Point mutations in a nanobody modelled against a WYL domain-containing protein

The target is a WYL domain-containing protein from Gammaproteobacteria, possibly a single domain of it: MIERYLRRVLVLAHPYRLVEIEREGPRRRQSCCEARYFNLVDNRKNLIAGFDAWMAGRSFFGYFRYSPQGDLIERRTFPIDSWQF

The starting nanobody, numbered sequentially along its chain, is: QVQLVESGGGSVQAGGSLRLSCAASGSISSFDWVGWFRQAPGKEREGVAALDLVYNRRYYANSVKGRFTVSLDNAKNTVYLQMNSLKPEDTALYYCAALRVSIDYDSDFDVDFYWGQGTQVTVSA

This is the structural model for those sequences.
């Protein structure tokens, strides 16, 4: 589940909350396996950040982080298969 | 359309060393992530070592940590896996893999995943 992985890799300070949102339309023609979209908000519902999170099968998870103004400020990719420990 | 070609596999006695190479047909600096997977007979493919090219971080499976080193030579467009203190349980088909994540217009994104054909590593007791 994308939200679970996103919460695992983010350090969320109180009182911030991660809220899933819908994106309009079929704007995505690219090969992206599964994507979910989130806003990070404070306790007054002010936008702190936006997240476009994705999974490629069971191999990779990643996200794009956007400022409240919509600027891309971070992108991360993580392997999600359990590396044998 | 990127091709990854592994080389450097072979047979070695336990305790020995090998260096695997993965040459890319396109610029390796365009990838977000490059790394090595392996698959032993009758087992599932597992991650071995990886390099996050955006943040320059290295990841290793616990079973190889301290023995294997992943590295990149940008000038040669090549990813390496230095394998030291090899054990029989390291015997497997080793694959190079690479991931590219791109953003196009309208903030759509694309995820492309590439695999090599593999190189065999055999470690005898």
């Amino acid at each position: 589940m994308i939200e679970r992985y996103l919460r695992r890799v983010l350090v969320l300070a109180h009182p911030y909350r991660l809220v899933e949102i819908e994106r309009e339309g079929p704007r995505r023609r690219q090969s992206c396996c599964e994507a979910r979209y989130f806003n990070l908000v404070d306790n007054r519902k002010n936008l702190i950040a936006g997240f476009d999170a994705w999974m490629a099968g069971r191999s990779f998870f990643g996200y794009f982080r956007y400022s409240p103004q919509g600027d891309l400020i971070e992108r991360r990719t993580f392997p999600i298969d359990s590396w044998q420990f | 359309q990127v091709q990854l070609v592994e080389s450097g596999g072979g047979s070695v006695q336990a305790g020995g060393s090998l260096r695997l190479s993965c040459a890319a047909s396109g610029s390796i600096s365009s990838f977000d992530w490059v790394g090595w997977f392996r698959q032993a007979p009758g087992k599932e493919r597992e991650g071995v070592a990886a390099l996050d090219l955006v943040y320059n971080r290295r990841y290793y499976a616990n079973s190889v940590k301290g023995r294997f080193t992943v590295s990149l030579d940008n000038a040669k467009n090549t990813v390496y896996l230095q394998m030291n203190s090899l054990k029989p349980e390291d015997t497997a088909l080793y694959y190079c893999a690479a991931l590219r994540v791109s953003i196009d217009y309208d903030s759509d994104f694309d995820v492309d995943f590439y695999w090599g054909q593999g190189t065999q590593v055999t470690v005898s007791a």

All structures and effects on binding described here are computed predictions, not measurements.

The first mutant carries D112Y in CDR3 of the nanobody, and its computed binding is essentially unaltered. Neither the aspartate nor the tyrosine keeps a steady contact with the target, so trading a charge for an aromatic ring probably has little to act on. Elsewhere, nanobody S107 gains a contact with target Y66, while nanobody Y55 stops packing against target R75. The starting design remains the current lead.

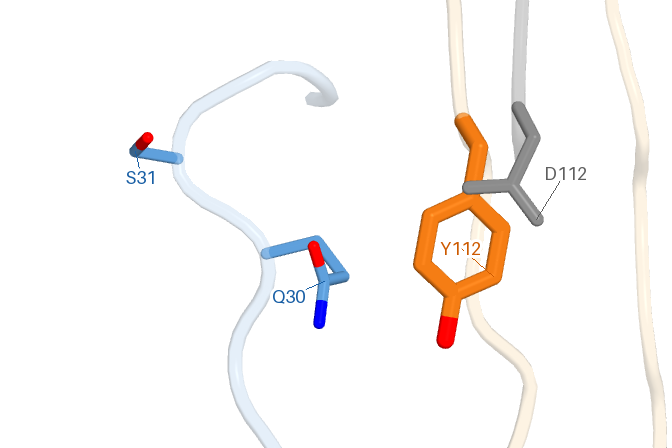
D112Y is shown near target Q30 and S31, with the old side chain in gray, the new one in orange and target residues in blue. Each close-up shows one of several predicted models, with close polar atoms joined by dashes; the description keeps to bonds found in a majority of the models.

Per the model, V111G in CDR3 probably impairs recognition of the target. In the current lead, the valine rests against W54, a tryptophan in one of the target's strands. With glycine, the nanobody cannot be placed reliably. Glycine removes a hydrophobic side chain and makes the backbone more flexible, and either change could be responsible. V111 is kept.

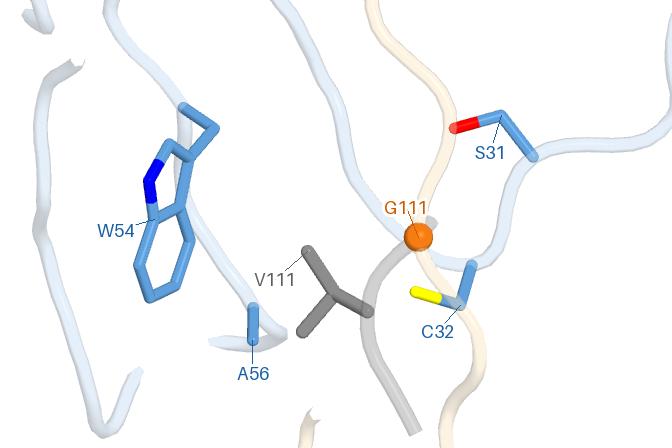
V111G is shown with target S31, C32, W54 and A56.

Binding after V111R, at the same position, is predicted to be weaker. Again no dependable complex emerges, so the arginine's contacts are unknown. Since both removing the side chain and installing a long, charged one are unfavorable, the site beside target W54 appears to suit a compact hydrophobic residue. The valine stays.

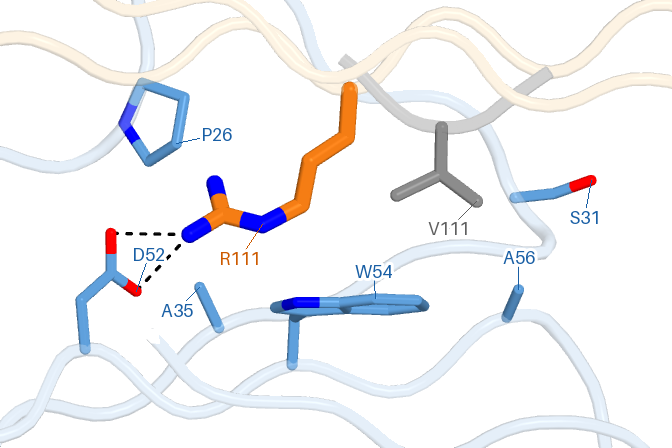
V111R is shown with target P26, S31, A35, D52, W54 and A56.

The variant combining W33F in CDR1 with I103D in CDR3 is expected to keep roughly the affinity of the current lead. F33 preserves the tryptophan's contacts with target F60 and P79 and adds T77, while D103 trades hydrophobic contact with target F64 for a salt bridge to R75. Nanobody Y59 and D104 also reach target P79 and F64, respectively, although D104 now lies near the like-charged target D52. Gains and losses may cancel, and neither mutation is carried forward.

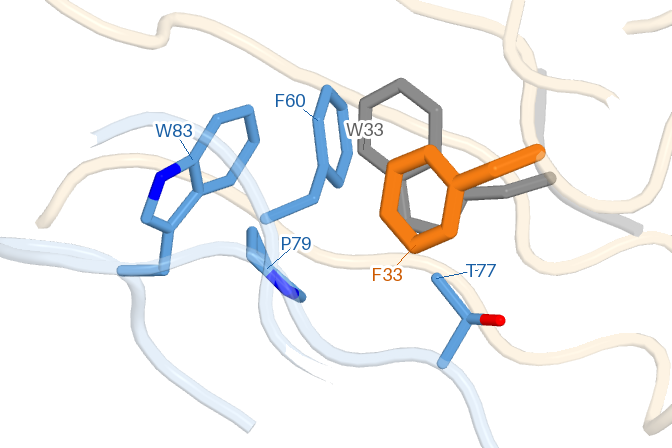
W33F is shown with target F60, T77, P79 and W83.

For D110Q in CDR3, the calculation gives tighter binding to the target. The aspartate only grazes target Q30 and S31, whereas the longer, neutral glutamine lies against R28 in the same target loop. Nanobody F109 also gains a backbone hydrogen bond to target Q30, and nanobody F37 and S107 meet target S59 and Y66. The benefit plausibly comes from seating CDR3 more closely along this loop. This mutant becomes the current lead.

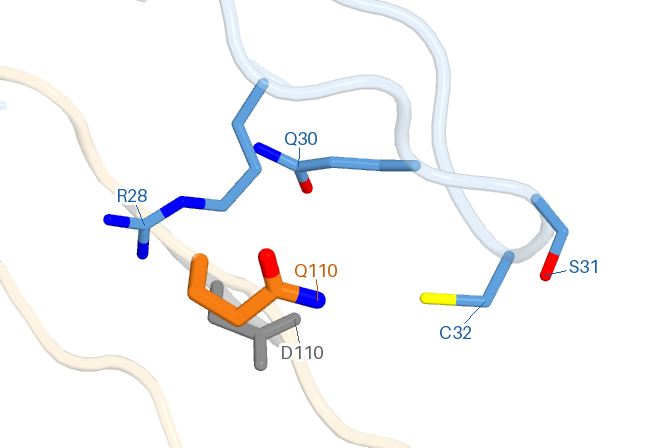
D110Q is shown with target R28, Q30, S31 and C32.

According to the model, L99Y together with Q110D, both in CDR3, probably impairs recognition severely. In the current lead, L99 contacts target W54 and F60, and Q110 contacts target R28, but the double mutant yields no trustworthy arrangement. Q110D only restores the starting residue, which was compatible with a complex, so suspicion falls on the bulkier tyrosine, though this mutant cannot separate the two. Both mutations are discarded.

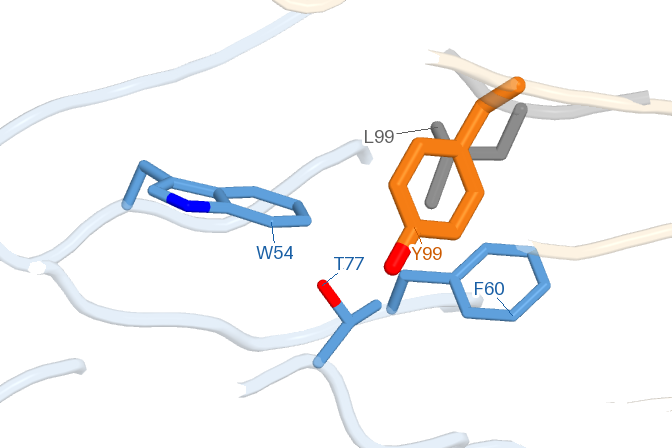
L99Y is shown with target W54, F60 and T77, with the variant laid onto the earlier design's pose.

With S107R in CDR3, modelled binding is stronger. The serine touches only target Y66. The arginine retains that contact, forms a salt bridge with target D52 and lies alongside target R23. Pairing with the aspartate apparently outweighs both the nearby positive charge of R23 and the loss of a hydrogen bond from nanobody D108 to the backbone of target R28. S107R joins D110Q in the current lead.

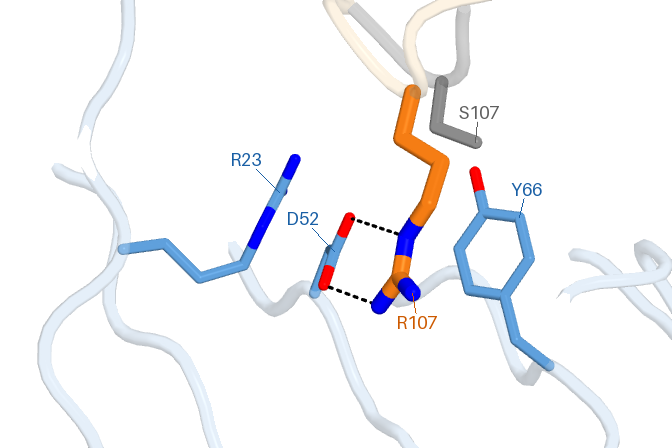
S107R is shown with target R23, D52 and Y66.

The D104Q variant, altered in CDR3, is predicted to retain about the same affinity. Neither residue engages the target consistently, which probably explains why removing the charge matters so little. The neighboring nanobody residue I103 picks up a contact with target L72, without evident benefit. D104 is retained.

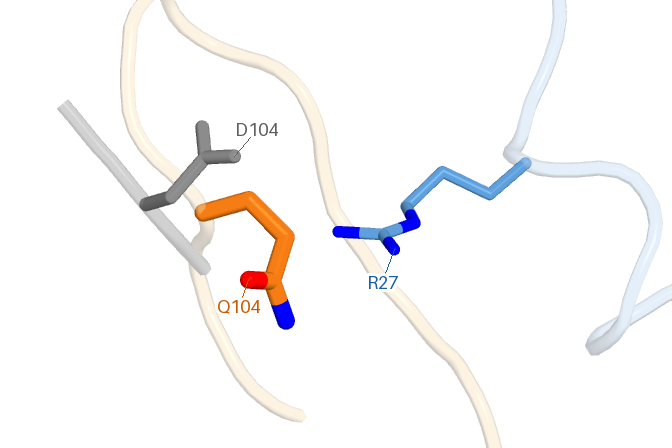
D104Q is shown near target R27.

The computed result for F109Y in CDR3 is weaker binding. The phenylalanine sits against A35, W54 and F64, a hydrophobic patch on the target's strands. The tyrosine keeps W54 and F64 but leaves A35 and touches target P26 and R29 instead, while nanobody I103 again reaches target L72. The added hydroxyl may be hard to accommodate in this nonpolar site, nudging the ring toward the loop. The current lead is unchanged.

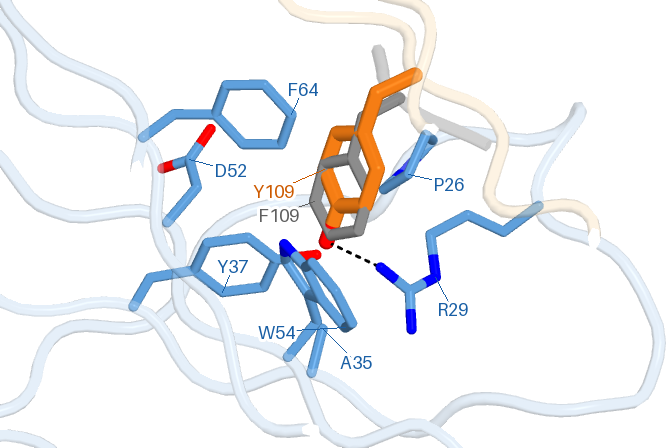
F109Y is shown with target P26, R29, A35, Y37, D52, W54 and F64.

In the model, Y55N in CDR2 probably leaves recognition intact. The tyrosine hydrogen bonds to the backbone of target R75 and leans against R76, and the shorter asparagine maintains neither interaction. Meanwhile, nanobody D104 gains a salt bridge to target R28, and nanobody D108 meets target P26. Either the tyrosine's contacts contribute little or these gains offset their loss. The mutation is not adopted.

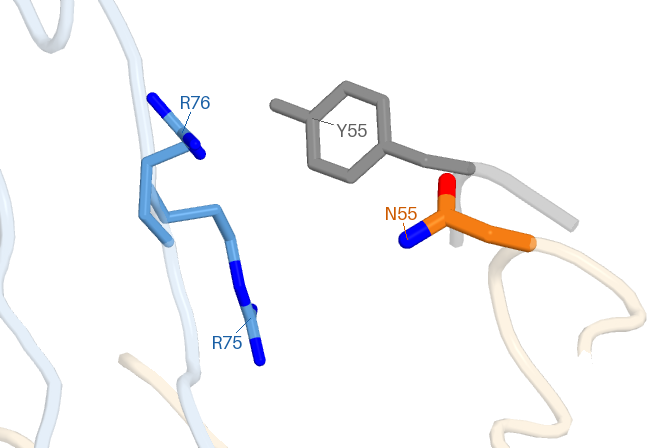
Y55N is shown with target R75 and R76.

Predicted binding after S102T in CDR3 is about the same. Serine and threonine both make only glancing contact with target F64 and R75, so the extra methyl group seems to find nothing to fill. A new salt bridge between nanobody D108 and target R28 brings no clear advantage. S102 stays in the current lead.

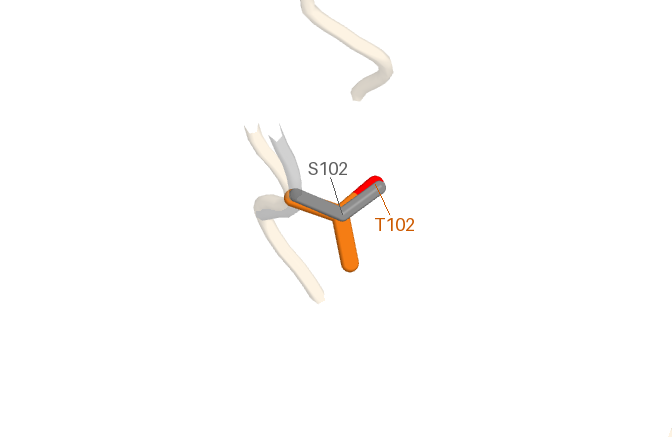
S102T is shown, with no target residue close enough to be drawn.

The variant pairing V54R in CDR2 with I103L in CDR3 is expected to gain affinity. The valine has no lasting target contact, whereas the arginine lies against target R75 despite their shared charge. L103 keeps the isoleucine's contact with target F64 and extends to L72, and nanobody D108 gains a hydrogen bond to the backbone of target R27. Broader packing at either site could account for the gain, so neither mutation can be credited alone. Both enter the current lead.

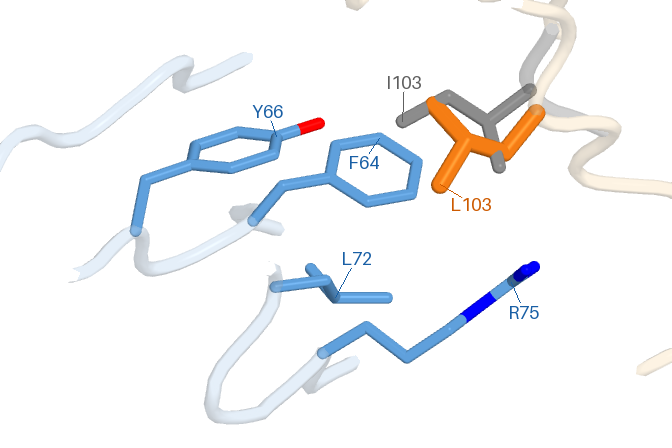
I103L is shown with target F64, Y66, L72 and R75.

Computation gives much weaker binding for F109S in CDR3. In the current lead, the phenylalanine contacts target P26, W54 and F64, and its backbone hydrogen bonds to Q30. With serine, the nanobody adopts a different pose, in which S109 forms a backbone hydrogen bond to target R23 and another hydrogen bond to D52. These polar contacts appear to be a poor substitute for a ring that anchors CDR3 on the hydrophobic patch. F109 is kept.

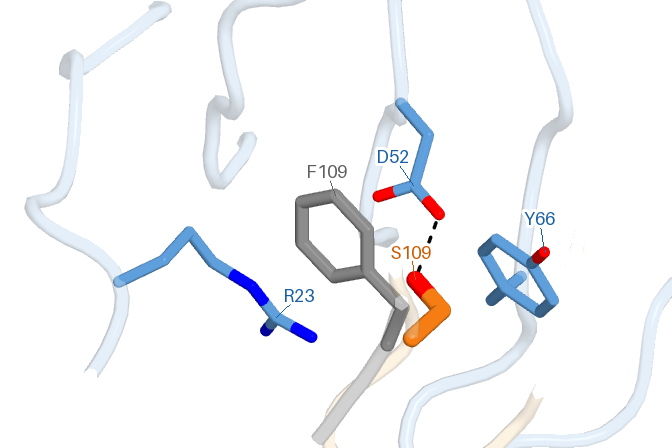
F109S is shown with target R23, D52 and Y66, with the old binder laid onto the new pose.

The model suggests that R107H in CDR3 impairs recognition. Histidine still touches target Y66, and it both contacts G70 and hydrogen bonds to its backbone, but the salt bridge to D52 and the contact with R23 disappear. Nanobody D108 also loses its hydrogen bond to the backbone of target R27. Like the original serine, histidine is shorter than arginine and largely uncharged, which supports the inference that reaching D52 with a positive charge matters. R107 is retained.

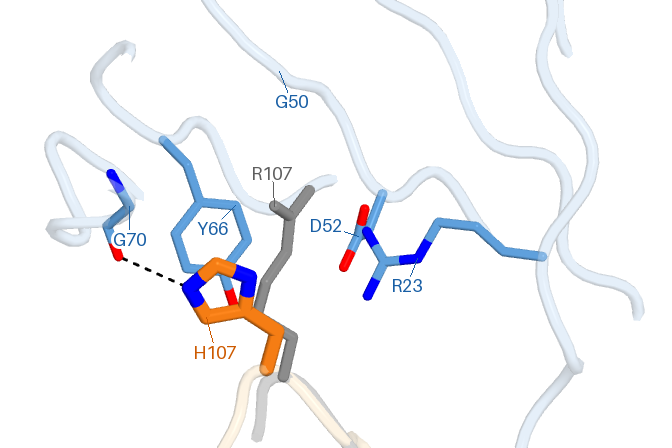
R107H is shown with target R23, G50, D52, Y66 and G70.

Binding after V101P and F109L, both in CDR3, is predicted to be far weaker. P101 keeps the valine's contact with target W54 but loses F64 and the backbone hydrogen bond to R75, consistent with proline having no amide hydrogen to donate. L109 touches target C33 and W54, giving up P26, F64 and the bond to Q30. Nanobody L103 and D108 lose their hold on target L72 and R27, and new hydrogen bonds to target T77 and R23 do not compensate. Uncovering F64 from two sides is a plausible cause, although the individual effects are unresolved. Neither mutation is kept.

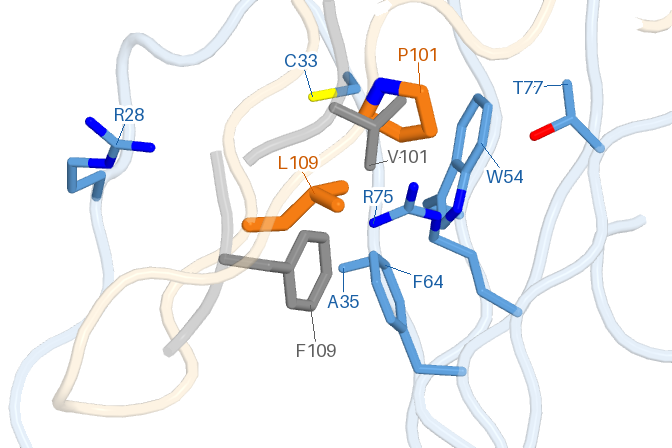
F109L and V101P are shown with target R28, C33, A35, W54, F64, R75 and T77.

The variant with W33M in CDR1 and F113L in CDR3 is predicted to gain affinity. The flexible methionine preserves the tryptophan's contacts with target F60, T77 and P79 and adds F78. L113 stays against target F60 but no longer touches S59. Nearby, nanobody G47 gains a backbone hydrogen bond to target D81, and nanobody A50 meets P79, while contacts with target W83 and Q84 are lost and nanobody R57 lies near the like-charged target R76. Two slimmer side chains may let the nanobody settle better around F60, but their contributions cannot be separated. Both are carried into the current lead.

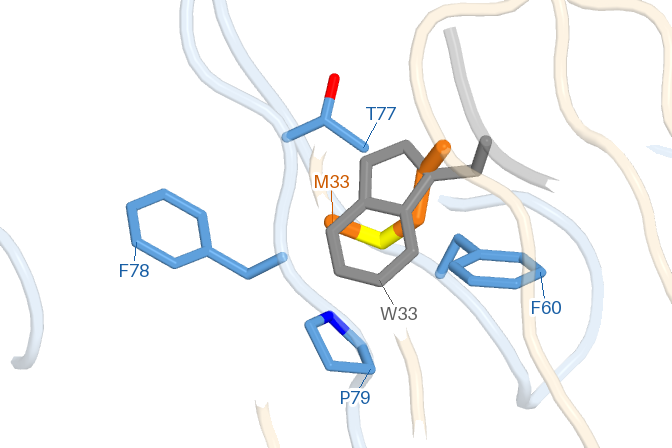
W33M is shown with target F60, T77, F78 and P79.

For Y55R in CDR2 combined with D104L in CDR3, computed binding is essentially unaltered. R55 reproduces the tyrosine's hydrogen bond to the backbone of target R75 and its contact with R76, though it brings like charges together. L104 gives up the aspartate's salt bridge and only brushes target R28. Nanobody Y59 gains contact with target F85, and nanobody F109 loses its backbone bond to target Q30. As in the earlier single mutants, positions 55 and 104 appear tolerant. The current lead stands.

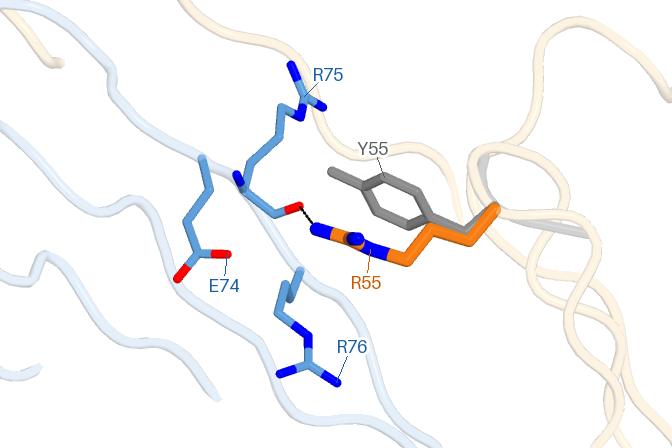
Y55R is shown with target E74, R75 and R76.

Per the model, L99Y alone in CDR3 probably impairs recognition severely. The leucine contacts target W54 and F60. The tyrosine keeps both, adds A56 and T77, and hydrogen bonds to W54, but nanobody D104 and D108 lose their interactions with target R28 and R27. The longer ring may crowd this site and disturb the rest of CDR3, although the contacts alone do not explain so large a penalty. The result agrees with the earlier double mutant containing L99Y, and the leucine stays.

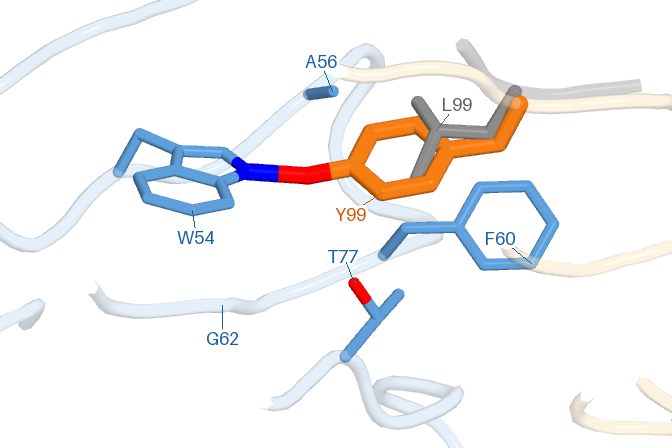
L99Y is shown with target W54, A56, F60, G62 and T77.

Modelled binding after Y105P and D108N, both in CDR3, is about the same. Position 105 has no regular target contact as either tyrosine or proline. The aspartate at 108 rests against target R27 and hydrogen bonds to its backbone, whereas the asparagine only skims P26 and R27. Backbone hydrogen bonds from nanobody G47 to target D81 and from nanobody F109 to target Q30 also disappear, suggesting that these polar contacts are not decisive. Neither mutation is adopted.

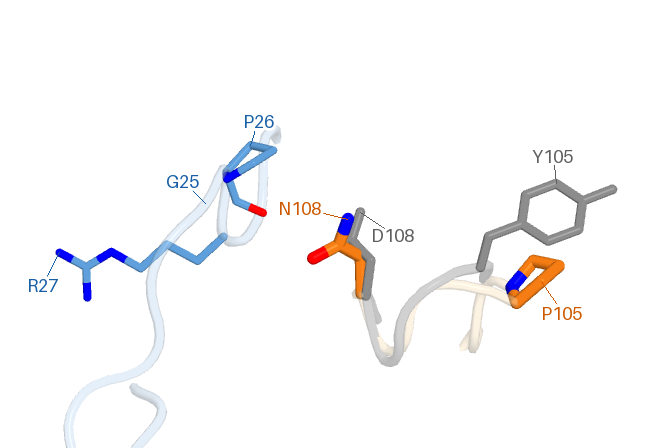
D108N and Y105P are shown with target G25, P26 and R27.

The best design overall carries W33M, V54R, I103L, S107R, D110Q and F113L. It is predicted to bind far better than the starting nanobody, with a confidently modelled interface, and its sequence is: QVQLVESGGGSVQAGGSLRLSCAASGSISSFDMVGWFRQAPGKEREGVAALDLRYNRRYYANSVKGRFTVSLDNAKNTVYLQMNSLKPEDTALYYCAALRVSLDYDRDFQVDLYWGQGTQVTVSA

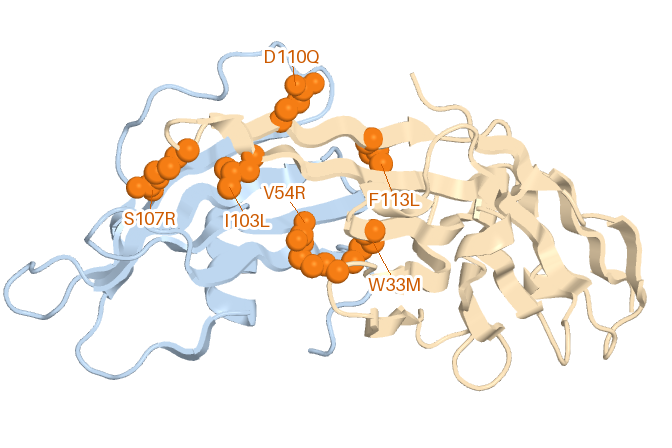
The whole final complex is shown with the target in pale blue, the nanobody in pale orange and the side chains that differ from the start as orange spheres.

The predictions favor a binder that covers the target's aromatic strand residues W54, F60 and F64 with well-fitted hydrophobic side chains. In this nanobody, that means leucine at 99, phenylalanine at 109, valine at 111 and valine at 101, whose backbone also hydrogen bonds to target R75. Methionine at 33 with leucine at 113 suits the surface around target F60, and leucine at 103 with arginine at 54 suits the region of target F64 and R75, although each of these is supported only as a pair.

Around this core, the predictions favor a long, positively charged side chain at nanobody position 107 to pair with target D52, and glutamine over aspartate at 110, beside target R28 and Q30. Nanobody positions 55, 102, 104, 105, 108 and 112 tolerate the substitutions tried without gaining from them. The changes to avoid, as modelled, are tyrosine at 99, glycine or arginine at 111, histidine at 107, tyrosine or serine at 109, and proline at 101 combined with leucine at 109. Within the hydrophobic core, fit appears to matter more than additional contacts or hydrogen bonds.